User: The target is ferredoxin from Sporocytophaga: MVNQDELIEILSACSVVCKKCAAACLMENNFEKYSICARLNLDCAGITNITGELSVRGSAVLYKQLEVCIEICRLCAEECENHPEIPLCKSCAEICYRCQRDCESYNHQHSI

The starting antibody Fv, with heavy (HC) and light (LC) chains each numbered sequentially, is: VH: EVQLVESGGGLIQPGGSLRLSCAASGLTLREYLMHWVRQAPGKGLEWVSVLFRRKMVSYADSVKGRFTISRNNSKNTLYLQMNSLRAEDTAIYYCARTENFYFDSWGQGTLVTVSS VL: DIQMTQSPSSVSASVGDRVTITCRASQGIYNFLAWYQQKPGKAPQLLIYATSNLQSGVPPRFSGSGSGTDFTLTITSLQPEDFASYYCQQSFFQPTGTFGGGTKVEIK

Predicted complex (target, then binder):
């Protein structure tokens, strides 16, 4: 069970970690290997950030946004698993999987 | 009801190998991050290894290169292959699930004793 | 690596006493701190997650507080079943799940 404060906290932490992971991917000299990971991390960072903002103000579109957030967190975490050589990808996979689960739980508790 | 049941522990000499199993029911292992955590007799908890949902793994420095975590999805069973065992590997080994980063489900543990 | 320092290592107490256990992280971990209870011969059990949230079935005499680096577990009226070992665990950094050294709560 996830309350609003817990959701906001995980979304904020996930956004920061995704930004750091994207930066780590972009610093690698092998663009083809890391470009998908960098893009998914940037997408996840933006989406988790806006989801947190919508949660704080009780937006009418929060629950549709949570569906998008769930999807991008899963995709980002799965892609990060392809890059164990980047230490931040381990942390990012963890937080994104957690964020996915918390968003799923919150959305289920409040489903219409 | 979630249940995790470890097996495969026993007495082994230094340098030997053991494979631990953790059979799961009430959950599908590949949907979670699954861990091994150990506890030497009279000591605290020490994290050993994690297997992510897909293929990523991580190990404590003390076991890197000697231990391998894996999963058989069709049997819903987690494994820990332990090679080149040392006296300091003597412990009760727990398999555990994290949900939201916290170990919310634990097995009963299986004892591994490494002694000459 | 992050270090979790838990104190005291043991405490002797009587039924009805208030017990306070502290856990300090060497780096900020937000609210990503859990407490586990372990009775002799048993596996650990999750007691409190995200600093202050009681796991289902945990009696309200248990509470958690803190933020950042300093965290506290409090038992407001110790019961016979509370004599156990308690561990804190940070879950923000790496998948290692770094544990504190533990606190044994013993009957006086």
């Amino acid at each position: 069970m996830v309350n609003q404060d817990e959701l906001i906290e995980i979304l904020s932490a996930c956004s920061v970690v995704c930004k750091k992971c994207a930066a780590a991917c972009l610093m690698e000299n092998n663009f083809e290997k890391y470009s998908i990971c960098a893009r998914l991390n940037l997408d996840c960072a933006g989406i988790t950030n806006i989801t947190g903002e919508l949660s704080v103000r009780g937006s009418a579109v929060l629950y549709k946004q949570l569906e998008v957030c769930i999807e991008i967190c899963r995709l980002c975490a799965e892609e990060c698993e392809n890059h164990p050589e980047i230490p931040l990808c381990k942390s990012c996979a963890e937080i994104c999987y957690r964020c996915q689960r918390d968003c799923e739980s919150y959305n289920h508790q409040h489903s219409i | 009801e979630v249940q995790l049941v470890e097996s495969g522990g026993g007495l082994i000499q230094p340098g030997g190998s053991l494979r631990l199993s953790c059979a799961a029911s009430g959950l599908t292992l590949r949907e979670y991050l699954m861990h091994w955590v150990r506890q030497a007799p009279g000591k605290g908890l020490e994290w050993v290894s994690v297997l992510f949902r897909r293929k990523m793994v991580s190990y404590a420095d003390s076991v890197k290169g000697r231990f391998t975590i894996s999963r058989n999805n069709s049997k819903n069973t987690l494994y820990l292959q332990m090679n080149s065992l040392r006296a300091e590997d003597t412990a009760i080994y727990y398999c555990a699930r994290t949900e939201n980063f916290y170990f919310d489900s634990w097995g009963q543990g299986t004892l591994v004793t490494v002694s000459s | 690596d992050i270090q979790m320092t838990q104190s005291p290592s043991s405490v002797s107490a009587s039924v009805g006493d208030r017990v306070t256990i502290t856990c300090r992280a060497s780096q900020g971990i937000y609210n990503f701190l859990a407490w586990y209870q372990q009775k002799p011969g048993k596996a650990p059990q999750l007691l409190i997650y995200a600093t202050s949230n009681l796991q289902s079935g945990v009696p309200p005499r248990f509470s958690g507080s803190g933020s950042g680096t300093d965290f506290t577990l409090t038992i407001t009226s110790l019961q016979p079943e509370d004599f156990a070992s308690y561990y804190c665990q940070q879950s923000f950094f790496q998948p290692t799940g770094t544990f504190g050294g533990g606190t044994k709560v013993e009957i006086k």

Every structure and binding outcome here is computed, with nothing measured.

What does HC L33H do?

Reply: It brings a large predicted loss. HC L33, in CDR-H1, lies against target E94 and Y97, while the histidine variant has no reliable pose. A polar ring may fit poorly where leucine offers a nonpolar surface.

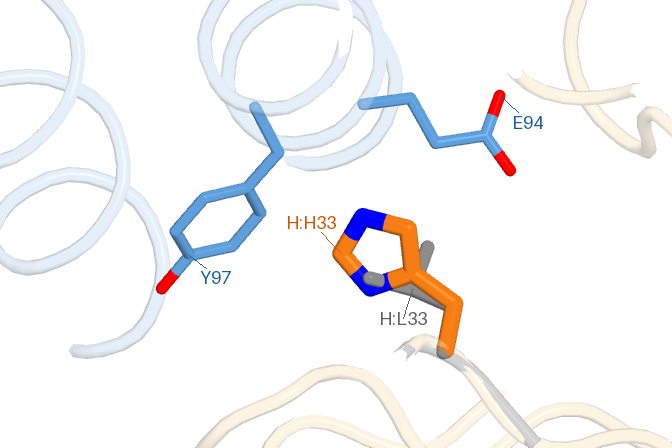
HC L33H is overlaid on the earlier pose near target E94 and Y97, with the old side chain gray, the new one orange and target residues blue. In every panel, a dashed line is a polar contact in that particular model; the text counts only contacts that most of the models share.

User: How about LC F32Y?

Reply: Predicted affinity falls. In CDR-L1, LC F32 nestles against target I10, A13, I95 and R98. Tyrosine only grazes target E9 and I10, and LC N31 stops packing against target E9. The added hydroxyl probably suits this largely hydrophobic patch poorly.

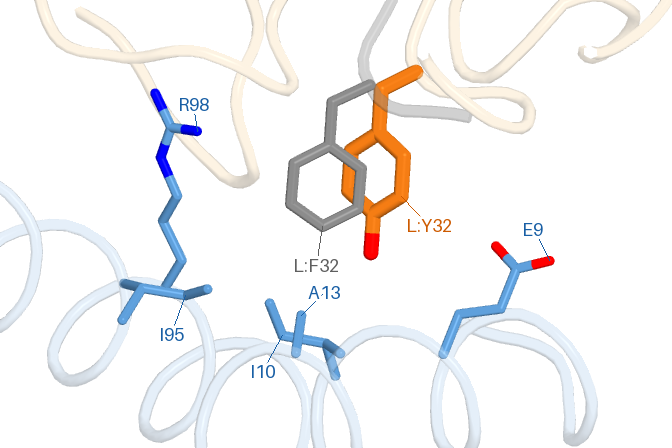
LC F32Y is shown with target I10, A13, I95 and R98.

User: What happens with HC F52A and HC F101P together?

Reply: The variant is a much poorer predicted binder. HC F52 in CDR-H2 covers target E81, A93, E94 and Y97, while HC F101 in CDR-H3 meets target E94, I95 and R98. Without them, no dependable pose emerges. Lost packing or proline's backbone constraint could be responsible.

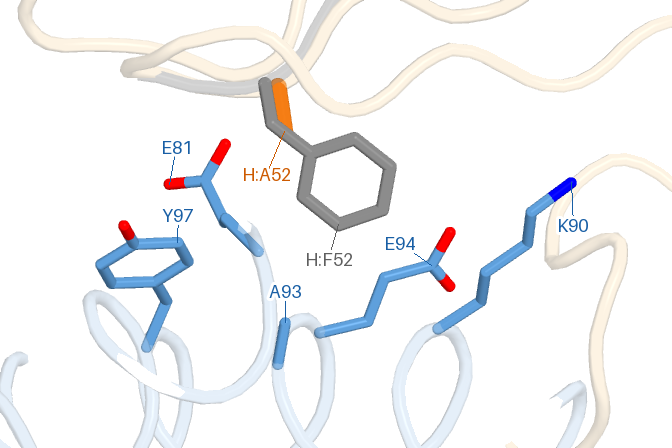
HC F52A is shown with target E81, A93, E94 and Y97.

User: And HC M56T?

Reply: Predicted affinity falls sharply. HC M56, in CDR-H2, rests against target E81, P84 and K90, and its backbone hydrogen-bonds to that glutamate. The variant's placement is uncertain, but short, branched threonine probably cannot match methionine's reach.

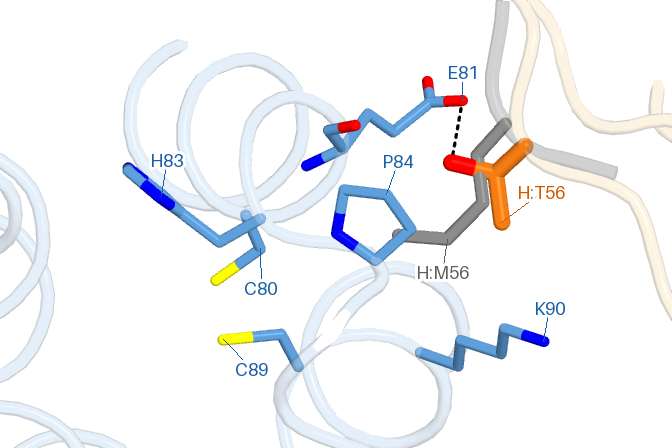
HC M56T is shown with target E81, P84 and K90.

User: What about HC R53F with LC P95Y?

Reply: The pair gives a large predicted loss. HC R53, in CDR-H2, lies along target Y97 and hydrogen-bonds to target Q100, a bond phenylalanine cannot make. LC P95, in CDR-L3, only brushes target E94. The variant has no trustworthy pose, and either change could be the cause.

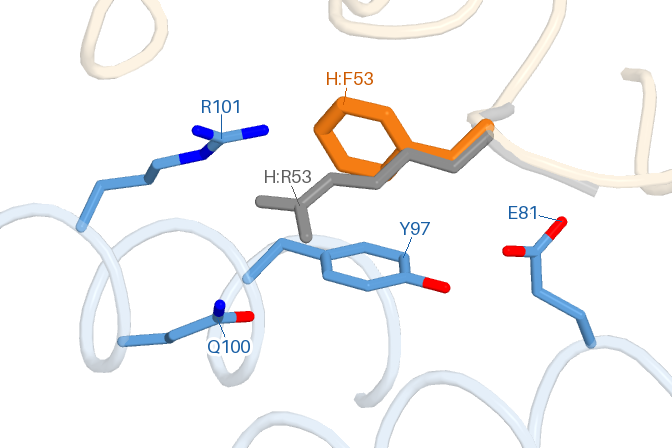
HC R53F is shown with target Y97, Q100 and R101.

User: How does HC Y102R fare?

Reply: It is a poorer predicted binder. HC Y102, in CDR-H3, packs against target R98 and hydrogen-bonds to it. The variant cannot be placed reliably, though putting one arginine beside another plausibly causes repulsion.

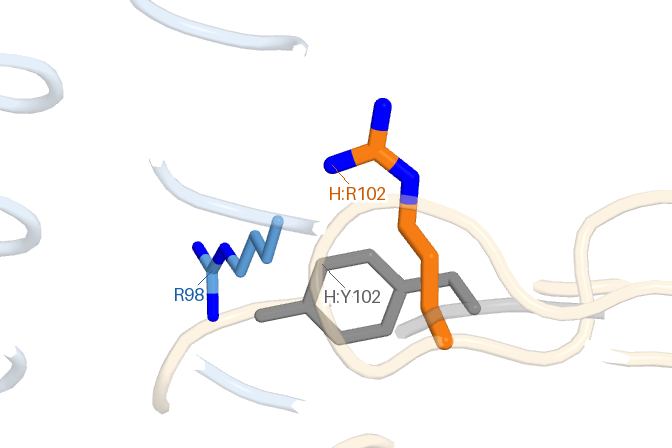
HC Y102R is shown with target R98.

User: What does LC S91A do?

Reply: Predicted affinity is essentially unchanged, so the template keeps serine. Both side chains make only glancing contact with target R98 from CDR-L3, suggesting the hydroxyl contributes little.

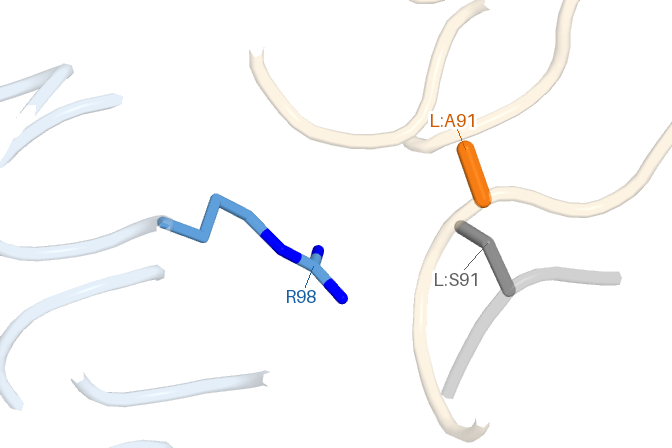
LC S91A is shown with target R98.

User: And HC Y32I with HC R54N?

Reply: Predicted affinity drops steeply. HC Y32, in CDR-H1, leans on target R101. HC R54, in CDR-H2, lies against target E78 and E81, with a backbone hydrogen bond to the latter. No reliable pose remains. Losing the aromatic ring, the positive charge beside two glutamates, or both may explain it.

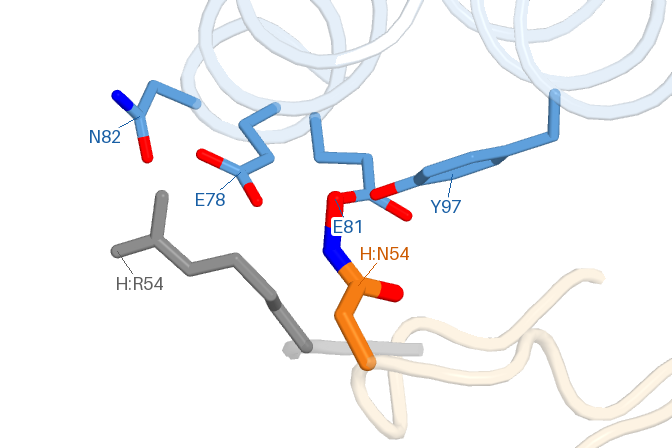
HC R54N is shown with target E78 and E81.

User: What comes of HC F52W with HC R53L?

Reply: A large predicted loss follows, with the binder's placement uncertain. Tryptophan might crowd the site HC F52 fills near target A93 and Y97, and leucine cannot keep HC R53's hydrogen bond to target Q100. Their effects cannot be separated.

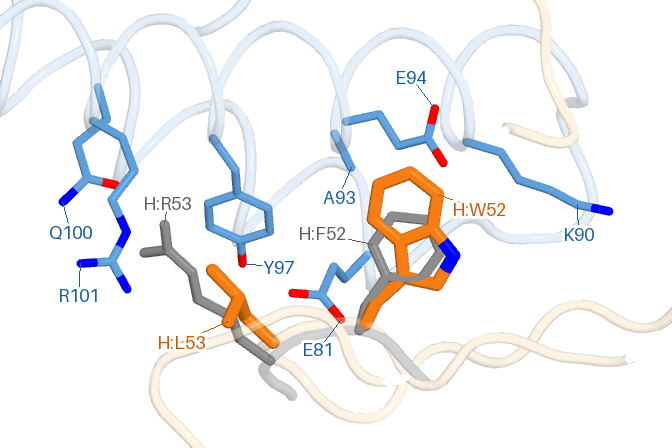
HC F52W and HC R53L are overlaid on the earlier pose near target A93, Y97 and Q100.

User: What about HC F101L?

Reply: It gives a predicted gain and becomes the template. Leucine keeps phenylalanine's contacts with target E94 and R98 but leaves target I95, while HC F52 trades target Y97 for target K90. The smaller side chain may settle more easily, though the contacts do not clearly explain the gain.

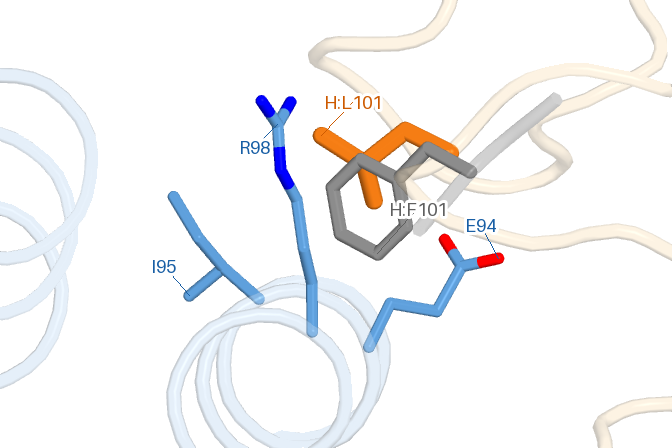
HC F101L is shown with target E94, I95 and R98.

User: How does LC N31D do on this template?

Reply: Predicted affinity falls. Here LC N31, in CDR-L1, has no consistent target contact. Aspartate sits against target E9, and these neighboring negative charges probably repel without any compensation.

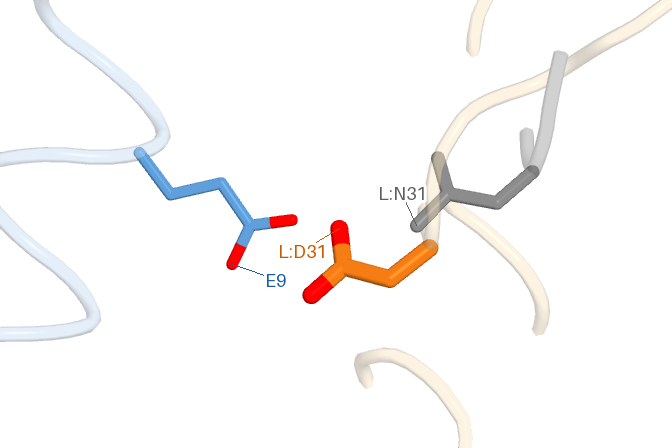
LC N31D is shown with target E9.

User: And HC R53E?

Reply: It is a far poorer predicted binder, with no dependable pose. HC R53 sits near the positive target R101, but reversing its charge does not help. Arginine's long reach along target Y97 to Q100 likely matters more, consistent with the paired variants that replace it.

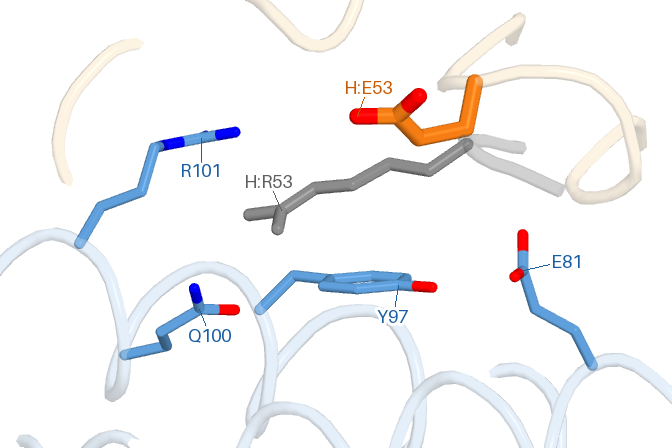
HC R53E is shown with target Y97, Q100 and R101.

User: What happens with HC Y102F and LC F92G?

Reply: They bring a large predicted gain, and both enter the template. At HC 102, either ring now only skims target R98. In CDR-L3, LC F92 just brushes target S91, whereas glycine makes a backbone hydrogen bond to it.

The HC R53 backbone also gains a hydrogen bond to target E81, and HC N100 gains one to target D102. Meanwhile, HC F52 leaves target K90, and LC Q94 loses its bond to target E94. Removing bulk may let the loops reseat, but this variant cannot divide the credit.

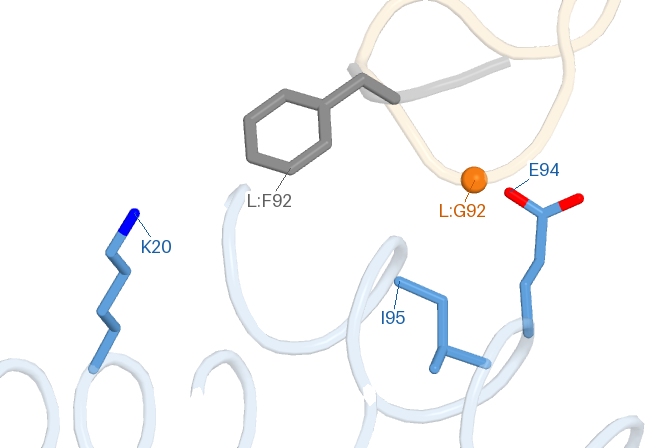
LC F92G is shown with target K20, E94 and I95.

User: What does LC N31D do in this setting?

Reply: This time predicted affinity rises, and the change joins the template. LC N31 here packs against target E9 and hydrogen-bonds to it. Aspartate gives up that bond and still faces the like charge, but forms a salt bridge with target R98. That bridge, absent in the earlier variant, probably outweighs the repulsion.

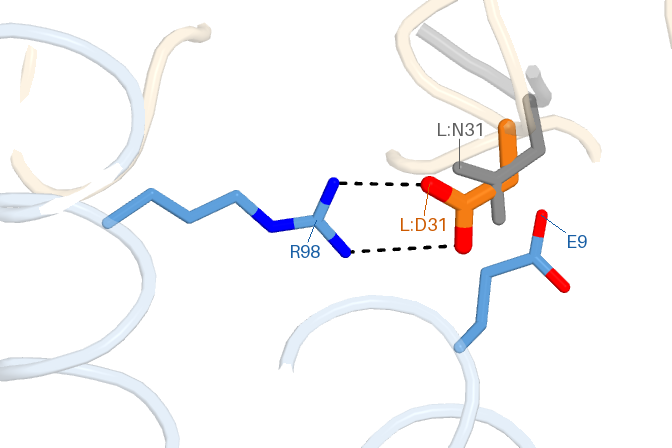
LC N31D is shown with target E9 and R98.

User: How about LC G92F?

Reply: The result is a large predicted loss. Phenylalanine reaches target V17 and I95, but the backbone bonds from LC G92 to target S91 and from HC R53 to target E81 disappear. HC F52 regains target K90, and LC Q94 bonds to target S91 and E94, apparently without compensating. This single reversal suggests glycine contributes to the earlier paired gain.

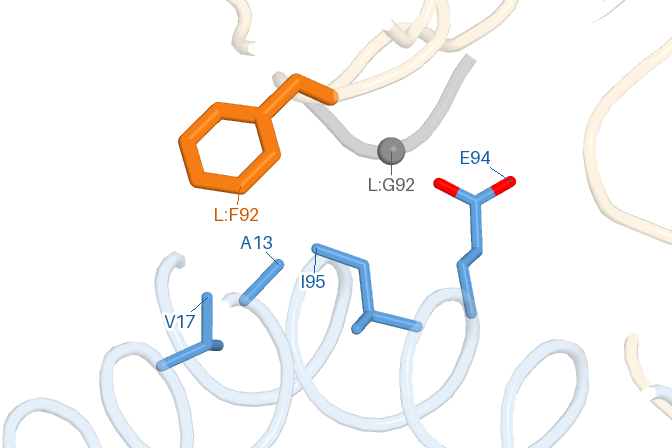
LC G92F is shown with target V17, E94 and I95.

User: And HC R54K with HC L101F?

Reply: Predicted affinity falls substantially. Lysine keeps arginine's packing on target E78 and E81, but exchanges the salt bridge with E78 for hydrogen bonds to its backbone and to target N82. Phenylalanine adds contacts with target I10 and I95.

Elsewhere, the LC D31 salt bridge is lost, along with the backbone bonds from LC G92 to target S91 and HC R53 to target E81. The larger ring may displace the loops, although neither change is isolated here.

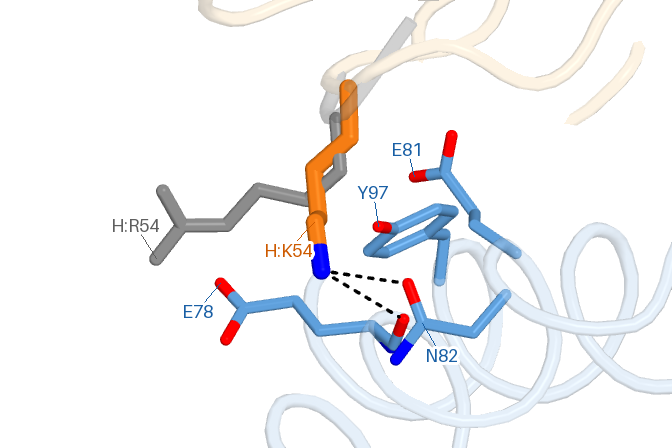
HC R54K is shown with target E78, E81 and N82.

User: Which design is best overall?

Reply: It carries HC F101L, HC Y102F, LC N31D and LC F92G, and is a much better predicted binder than the start, with a confidently modelled interface: VH: EVQLVESGGGLIQPGGSLRLSCAASGLTLREYLMHWVRQAPGKGLEWVSVLFRRKMVSYADSVKGRFTISRNNSKNTLYLQMNSLRAEDTAIYYCARTENLFFDSWGQGTLVTVSS VL: DIQMTQSPSSVSASVGDRVTITCRASQGIYDFLAWYQQKPGKAPQLLIYATSNLQSGVPPRFSGSGSGTDFTLTITSLQPEDFASYYCQQSGFQPTGTFGGGTKVEIK

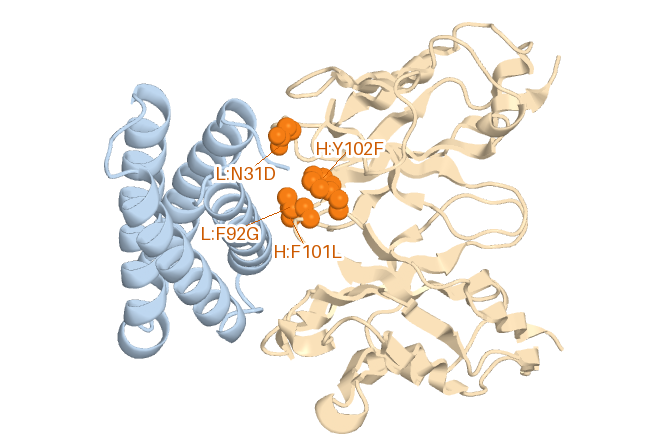
The final complex shows the target in pale blue and the binder in pale orange, with side chains that differ from the start as orange spheres.

User: What does this target want from a binder?

Reply: The predictions favor nonpolar side chains against its helices: HC L33 and F52 around target E94 and Y97, HC L101 against target E94 and R98, and LC F32 on target I10, A13 and I95. They also favor long side chains in CDR-H2, whose backbone bonds to target E81. HC R53 reaches target Q100, HC R54 pairs with target E78, and HC M56 spans target P84 and K90. Support for HC F52 and R54 comes only from paired changes.

Glycine is preferred at LC 92, where the backbone bonds to target S91. Aspartate at LC 31 appears useful only when it reaches target R98.

The predictions disfavor polar replacements at HC 33, HC 56 and LC 32, glutamate at HC 53, and arginine at HC 102. They also disfavor phenylalanine at LC 92 and HC 101, where extra hydrophobic contact comes with lower predicted affinity.